Substitutions in a minibinder against a MarR family regulator

An arginine stood out on the leucine-rich binding site, its positive charge lying close to both a glutamate and another arginine on the binder. The site belonged to the target, a MarR family winged helix-turn-helix transcriptional regulator from Angelakisella massiliensis, and the binder was a helical miniprotein of 63 residues. All structures and effects described here came from computational prediction, and none was measured.

Target sequence: MDTQALTKEMMGTFPLLFKLVFQPCGCDTPLPTTQMQALLLLSLQGPMNMTQLASRLMISKQQLTKIAEALVEKELIERVGHTANRRVIFLSLTAQGHHFLQHQLDQKAASLSAFLALLSEEEQKTILEAFQILQSTLKRMNTTTEF

Starting binder: PSEQERVIELAEEALRKFKDDPIARIMFKPGIKLLRENPDDEESIDFLMFLILFWVVEDLKNQ

The predicted pose of the binder on its target:
């Protein structure tokens, strides 16, 4: 086994794979950046009220009101009453919001997926096993090292 | 607040949620540091947003 040769191949390959992942796809309707950030934050933290969401996005409550209205109209989020206090309203991700996020990831991966589909099943299996070894090795390092 | 600041805060939130995943620590922590040190790097912003989306979607599949 020649580690030097393997290292050279991996260093030469990563930039090409990166380019495939970020290759533009003209097949989707983009959300404005702050609307996307709101969806991601709600997914990470769960339901939160208007004041909390505006604070976390570092925007005014007035700006958030417009963003929330647009997202509710698109059915990506919904307003939910607090069970103990009906006056408290939370914004929460809907099932359509979940599916929208999944579709966005699929769109970003589409060029890579199309490239991999050109390979035989045996070649895909070999690549999968190689990446599983790399992931397992990185996990085994059990790094508590903060990068 | 700039877009870089918002993306860093979102990436910090993802790091806190997924801190028990060694791969997430390896990917998010250095990426956040590099963006803080190079705030005009649009490619780093795009990469962090992709990472956040990836971990969020994978987490949603497990719910």
């Amino acid at each position: 086994m020649d580690t030097q040769a393997l290292t050279k191949e991996m260093m030469g390959t990563f930039p090409l794979l990166f380019k495939l992942v970020f290759q533009p796809c003209g097949c989707d309707t983009p959300l404005p950046t702050t609307q996307m950030q709101a969806l991601l934050l709600l997914s990470l933290q769960g339901p939160m009220n208007m004041t909390q969401l505006a604070s976390r996005l570092m925007i005014s409550k007035q700006q958030l009101t417009k963003i929330a209205e647009a997202l509710v109209e698109k059915e990506l989020i919904e307003r939910v009453g607090h069970t103990a206090n009906r006056r408290v309203i939370f914004l929460s991700l809907t099932a359509q919001g979940h599916h929208f996020l999944q579709h966005q990831l699929d769109q970003k991966a589409a060029s890579l997926s199309a490239f991999l589909a050109l390979l035989s099943e045996e070649e895909q299996k070999t690549i999968l096993e190689a990446f599983q070894i790399l992931q397992s090795t990185l996990k085994r390092m059990n790094t508590t090292t903060e990068f | 607040p700039s877009e870089q600041e918002r993306v860093i805060e979102l990436a910090e939130e993802a790091l806190r949620k997924f801190k028990d995943d060694p791969i997430a620590r390896i990917m998010f922590k250095p990426g956040i540091k590099l963006l803080r040190e190079n705030p005009d790097d649009e490619e780093s912003i795009d990469f962090l947003m992709f990472l956040i989306l990836f971990w969020v979607v994978e987490d949603l599949k497990n719910q």

In the starting model, the binder's first helix ran along target residues from Thr33 to Met58, and its second lay against the target's C-terminal region. Its third met a largely hydrophobic surface that included target Phe22, Leu40, Leu101 and Leu105. Each mutant carried one substitution in the binder and was compared with the baseline, the best design up to that point.

Mutant 1. L10Q replaced binder Leu10, a first-helix residue that rested against target Gln37, Leu40, Leu41 and Leu44. In the prediction, the mutant looked like a far worse binder than the baseline. It could not be placed reliably on the target, so its contacts were unknown. Glutamine is close to leucine in size, but its amide probably found a cluster of leucines a poor substitute for water.

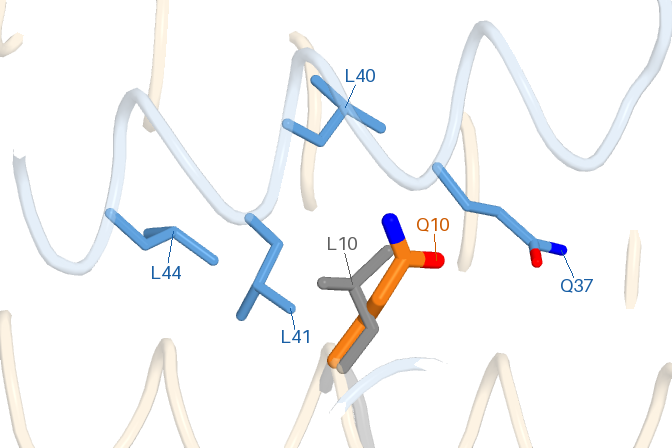
L10Q laid onto the baseline pose, with the old side chain in gray, the new one in orange, and target Gln37, Leu40, Leu41 and Leu44 in blue. Dashes in these pictures mark polar contacts in a single prediction; the text goes by what most predictions agree on, which may be fewer bonds.

Mutant 2. D46K reversed the charge of Asp46 in the binder's third helix, where it only grazed target Phe22. Predicted binding held, and the substitution was not kept. Lys46 made no lasting contact with the target, while binder Ile23 lost its contact with target Leu138. Position 46 seemed too peripheral for the sign of its charge to matter.

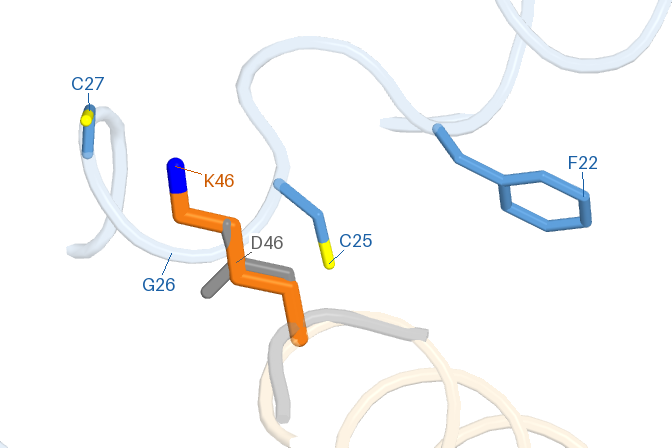
D46K with target Phe22, Cys25, Gly26 and Cys27.

Mutant 3. L53A shortened Leu53, which reached from the binder's third helix into a pocket of target Met36, Leu101, Gln104, Leu105 and Lys108. The computed outcome for binding, set against the baseline, was a loss. Ala53 touched only target Leu105. A methyl group probably left much of the pocket empty, giving up the nonpolar surface that leucine had buried.

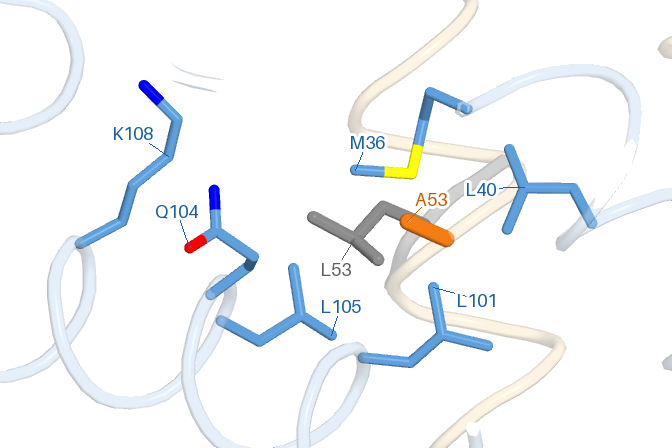
L53A among target Met36, Leu40, Leu101, Gln104, Leu105 and Lys108.

Mutant 4. R6N put a short, neutral amide in place of Arg6, which leaned from the binder's first helix onto target Met58. As modelled, it left the binder no more or less sticky toward the target, and it was not carried forward. Asn6 formed hydrogen bonds to target Gln37 and to the backbone of target Leu57. These may have made up for the packing lost with the long arginine chain.

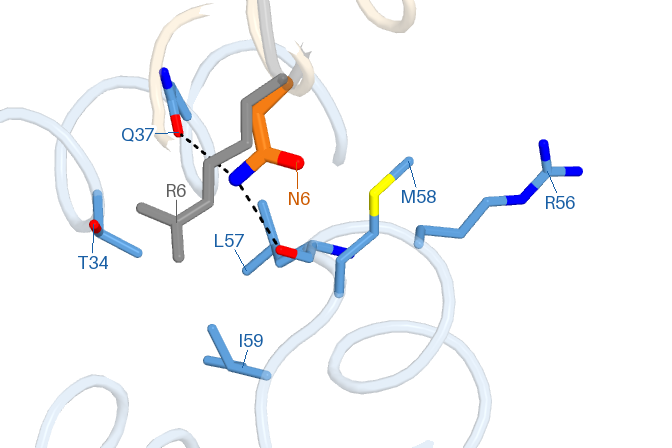
R6N beside target Thr34, Gln37, Arg56, Leu57, Met58 and Ile59.

Mutant 5. L10N placed asparagine where binder Leu10 met target Gln37, Leu40, Leu41 and Leu44. The predicted verdict was a severely impaired binder. No trustworthy bound structure emerged. Asparagine branches at the same atom as leucine, which suggested that a similar outline was not enough when the side chain was polar.

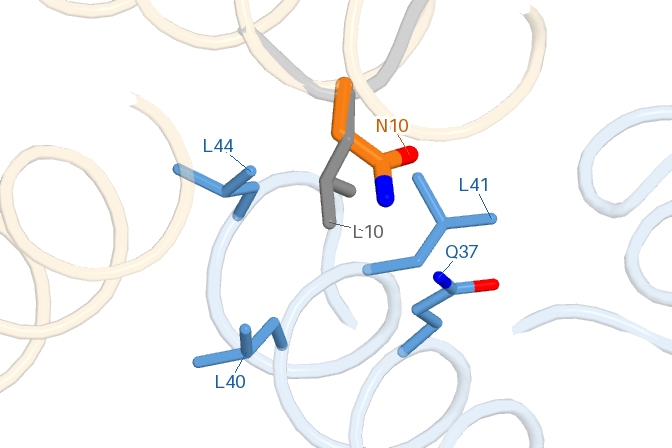
L10N laid onto the baseline pose, with target Gln37, Leu40, Leu41 and Leu44.

Mutant 6. L10F exchanged the same binder leucine for a larger hydrophobic residue, facing the same target glutamine and leucines. The substitution was a large loss for predicted binding. The binder's position was again uncertain, so no new contacts could be assigned. The rigid ring may have been too bulky for the space, implying that fit mattered here as well as hydrophobicity.

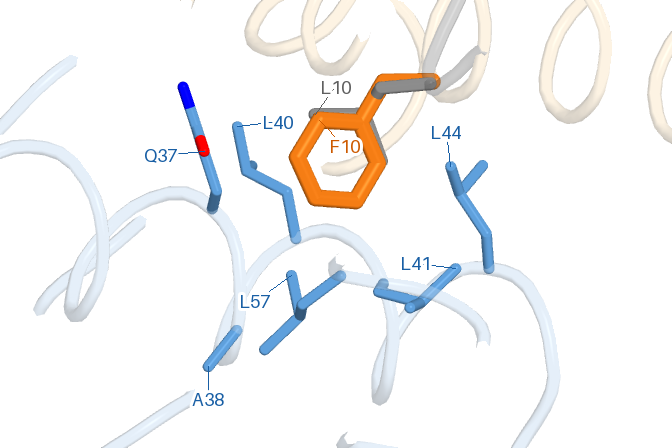
L10F laid onto the baseline pose, with target Gln37, Ala38, Leu40, Leu41, Leu44 and Leu57.

Mutant 7. F50L removed the ring of Phe50, a residue of the binder's third helix that lay against target Val21, Phe22 and Lys108. The modelled mutant looked like a much worse binder than the baseline. It had no well-defined placement on the target. Leucine preserved the hydrophobic character, so the likely deficit was the reach and broad face of the ring, which suit both an aromatic neighbor and the carbon chain of a lysine.

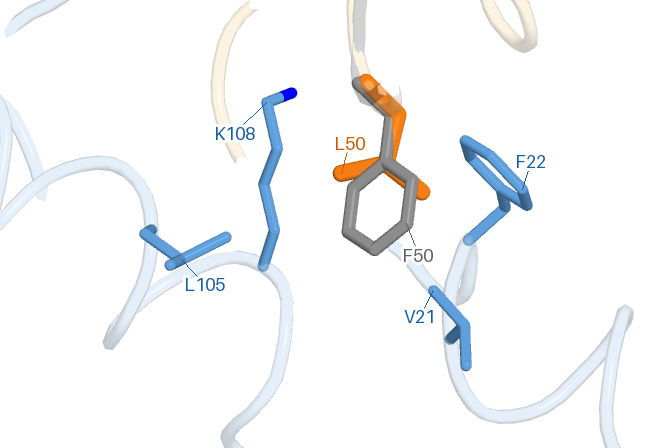
F50L laid onto the baseline pose, with target Val21, Phe22, Leu105 and Lys108.

Mutant 8. L10A trimmed binder Leu10 to a methyl group opposite its partners, target Gln37, Leu40, Leu41 and Leu44. Computed binding worsened sharply, and the complex was too uncertain to interpret. Alanine favors helices and brings neither polarity nor excess bulk, so lost packing was the simplest explanation. Taken with the glutamine, asparagine and phenylalanine mutants, this pointed to a need for a nonpolar side chain of about leucine's size.

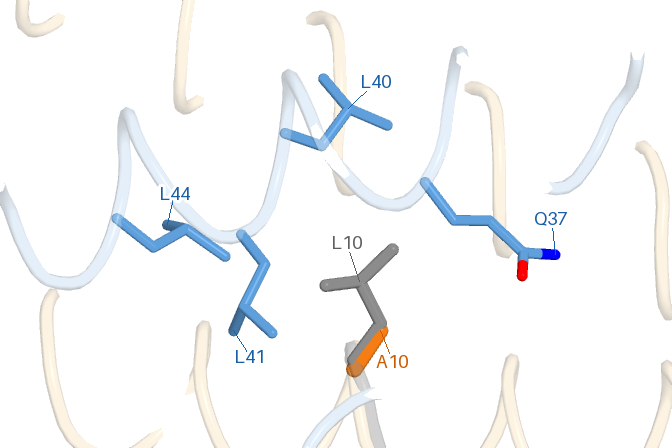
L10A laid onto the baseline pose, with target Gln37, Leu40, Leu41 and Leu44.

Mutant 9. R6D introduced a negative charge at binder Arg6, whose partner was target Met58. Relative to the baseline, the expected result for binding was a loss. Asp6 only brushed target Gln37, Leu57 and Met58, although binder Glu9 gained a salt bridge to target Arg56. Aspartate resembles the tolerated asparagine in size, but its side chain cannot donate hydrogen bonds, so it probably gave up arginine's packing without an adequate replacement.

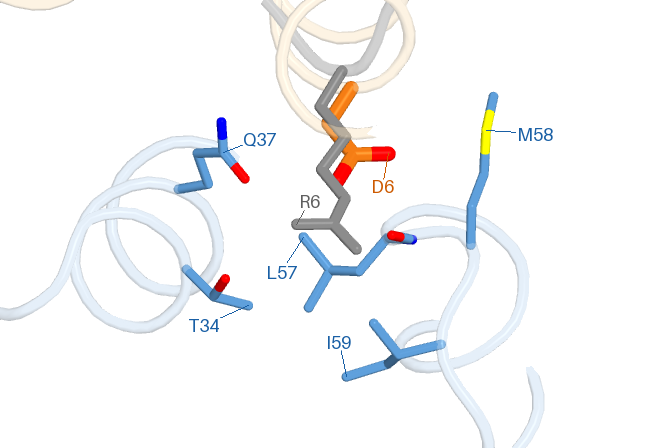
R6D beside target Thr34, Gln37, Leu57, Met58 and Ile59.

Mutant 10. L53Y put a phenol ring where binder Leu53 fitted among target Met36, Leu101, Gln104, Leu105 and Lys108. In the prediction, it made the binder far less sticky toward the target. Tyr53 lay against target Leu101, Gln104 and Leu105 and hydrogen-bonded to the backbones of both leucines. Binder Glu9 also gained a salt bridge to target Arg56, and binder Lys61 reached target Gln102. However, binder Phe47 lost target Phe22, binder Phe50 lost target Lys108, and binder Lys17 lost its hydrogen bond to the backbone of target Leu44. The larger ring apparently shifted the interface at a cost that the new contacts did not repay.

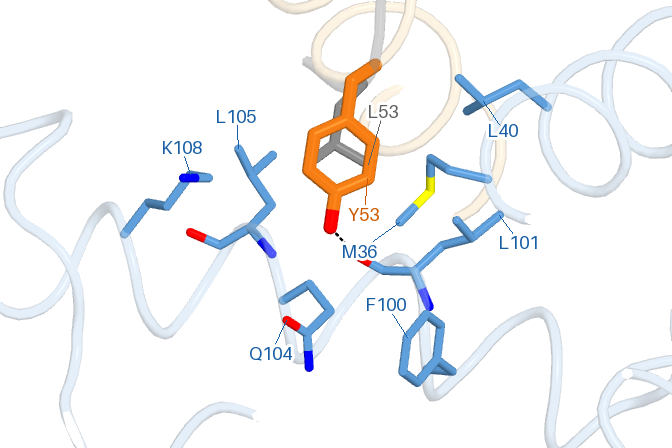
L53Y among target Met36, Leu40, Phe100, Leu101, Gln104, Leu105 and Lys108.

Mutant 11. P1L changed the binder's N-terminal Pro1, which touched target Met58. The computed verdict was an equivalent binder, and proline stayed. Leu1 rested on the same methionine, suggesting that either nonpolar residue could supply this contact at the end of the chain.

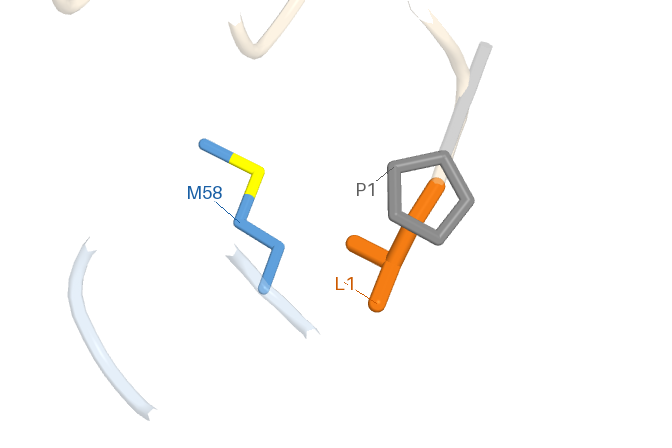
P1L next to target Met58.

Mutant 12. L53I swapped binder Leu53 for its isomer in the pocket of target Met36, Leu101, Gln104, Leu105 and Lys108. This was a loss for modelled binding. Ile53 contacted target Leu40 in place of those partners. Isoleucine branches closer to the backbone and probably could not project its bulk into the pocket. As with alanine and tyrosine, shape seemed to be the obstacle.

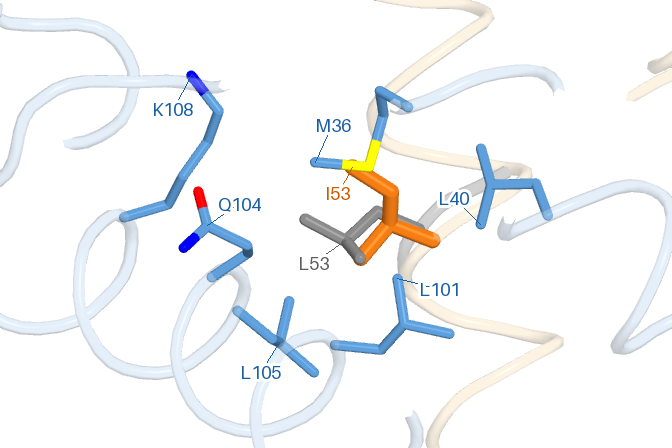
L53I among target Met36, Leu40, Leu101, Gln104, Leu105 and Lys108.

Mutant 13. L60Q put a polar residue near the end of the binder's third helix, where Leu60 lay against target His98. The mutant looked like a better predicted binder and became the new baseline. Gln60 stayed against that histidine and added hydrogen bonds to its side chain and backbone. Elsewhere, binder Glu3 gained a hydrogen bond to target Gln37, while binder Ile23 lost target Leu138 and binder Leu53 lost target Lys108. The amide probably suited this edge of the site because it engaged polar groups that leucine could only cover.

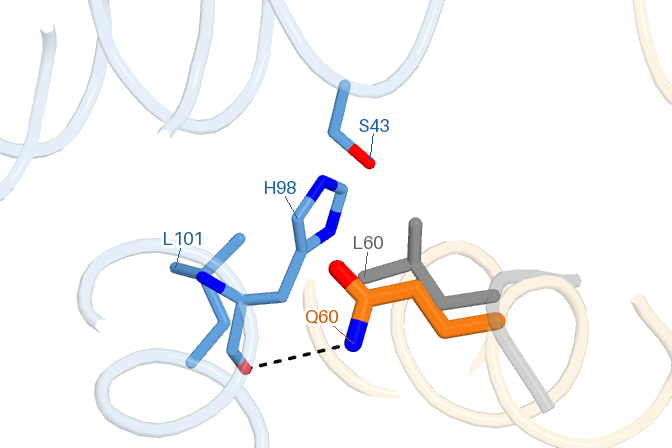
L60Q with target Ser43, His98 and Leu101.

Mutant 14. E3L, made on the baseline carrying L60Q, replaced Glu3 at the start of the binder's first helix, where it touched target Thr33 and hydrogen-bonded to target Gln37. Predicted binding worsened greatly. No dependable pose was available for reading new contacts. Leucine may have been a poor match for these polar neighbors, and it also removed a negative charge of the kind that often stabilizes the start of a helix. The two possibilities could not be separated.

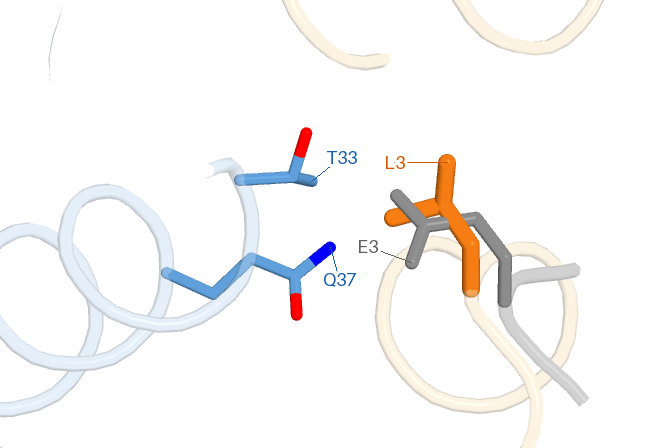
E3L laid onto the baseline pose, with target Thr33 and Gln37.

Mutant 15. R6Y replaced binder Arg6, which in this baseline hydrogen-bonded to target Gln37 and lay along target Leu57 and Met58. Compared with the baseline, the computed binding outcome was a loss. Tyr6 spread over target Gln37, Leu57, Met58 and Ile59, but neither it nor binder Glu3 hydrogen-bonded to the glutamine. Together with the asparagine and aspartate results, this suggested that a side chain able to bond with target Gln37 served position 6 better than broader packing did.

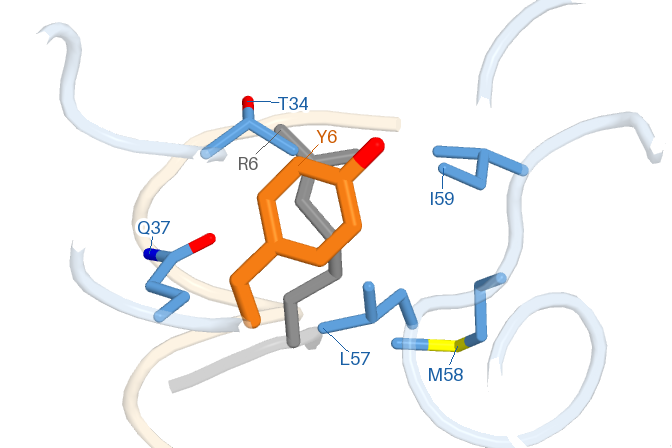
R6Y beside target Thr34, Gln37, Leu57, Met58 and Ile59.

Mutant 16. E9V removed the charge of Glu9, which touched target Met58 from the binder's first helix. As modelled, it made the binder stickier toward the target, and it joined L60Q in the baseline. Val9 itself only skimmed target Arg56 and Met58. Binder Arg6 gained packing against target Gln37, and binder Ile23 regained target Leu138, while the hydrogen bonds from binder Glu3 to target Gln37 and from binder Glu13 to target Gln45 disappeared. These mixed changes did not clearly explain the gain. They did suggest that the E3L result involved more than a missing hydrogen bond.

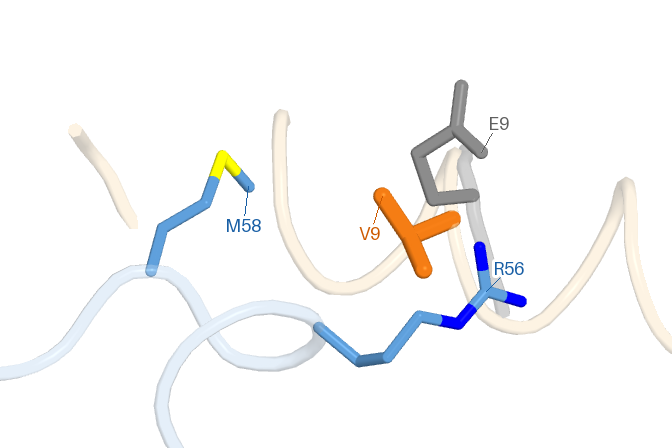
E9V with target Arg56 and Met58.

Mutant 17. L53K placed a positive charge at binder Leu53, which in the new baseline contacted target Met36, Leu101, Gln104, Leu105 and, once again, Lys108. The predicted verdict was a greatly impaired binder. The bound arrangement was left unresolved. Burying an ammonium group in a mostly nonpolar pocket beside a target lysine was probably costly, adding a charge penalty at a position that already appeared sensitive to shape.

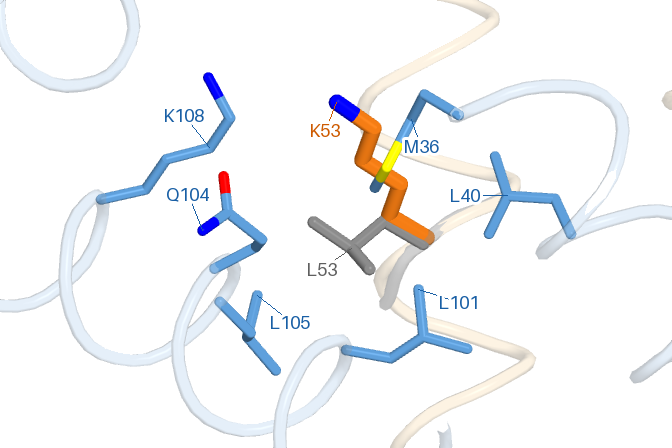
L53K laid onto the baseline pose, with target Met36, Leu40, Leu101, Gln104, Leu105 and Lys108.

Mutant 18. I26F enlarged Ile26 in the binder's second helix, which by then rested on target Asn142. The substitution was neutral for predicted binding and was not kept. Phe26 met target Phe147 instead. Binder Val56 lost its contact with target Ser43, and binder Arg16 no longer sat close to the like charge of target Arg56. These changes may have cancelled out, or this edge of the interface may have contributed little.

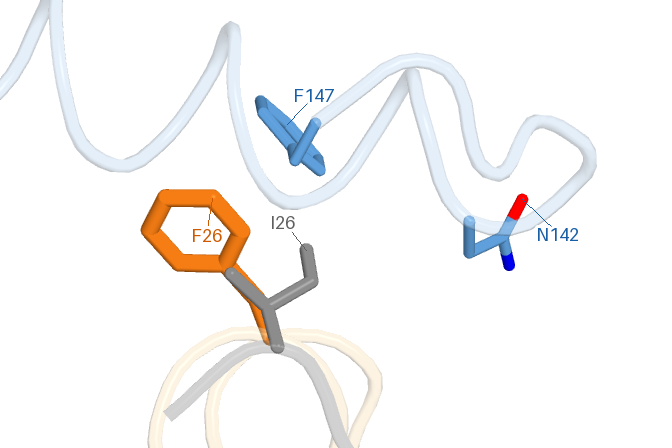
I26F with target Asn142 and Phe147.

The best design overall carried L60Q and E9V. It was predicted to bind far better than the starting design, and its interface was modelled with confidence.

Final binder: PSEQERVIVLAEEALRKFKDDPIARIMFKPGIKLLRENPDDEESIDFLMFLILFWVVEDQKNQ

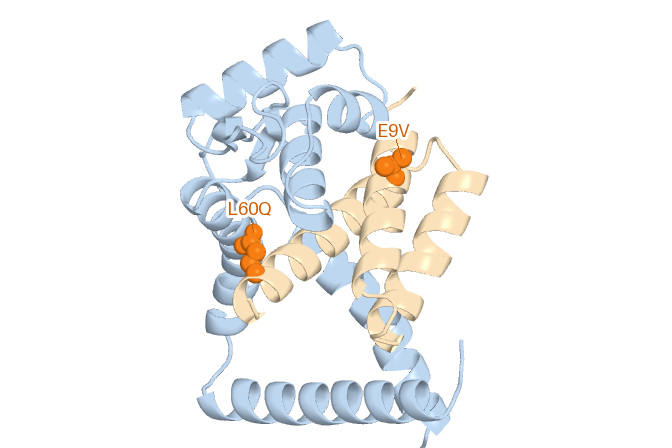
The whole final complex, with the target in pale blue, the binder in pale orange, and the E9V and L60Q side chains as orange spheres.

For this target, the predictions favored a closely fitted hydrophobic core carried by binder positions 10, 50 and 53. Position 10 called for leucine against target Gln37, Leu40 and Leu41, and position 53 for leucine in the pocket around target Met36, Leu101 and Leu105. Position 50 preferred phenylalanine to leucine beside target Val21, Phe22 and Lys108. Other contacts persisted but were not tested directly, including binder Glu13 with target Arg56, binder Lys17 with the backbone of target Ser43 and Leu44, and binder Phe47 with target Phe18 and Phe22.

Around that core, the predictions favored glutamine at binder position 60 to hydrogen-bond with target His98, arginine or asparagine at position 6 near target Gln37, glutamate over leucine at position 3, and valine over glutamate at position 9. Binder positions 1, 26 and 46 each tolerated the one alternative tried. The predictions argued against aspartate or tyrosine at position 6 and, most consistently, against shrinking, enlarging or reshaping the core leucines or making them polar.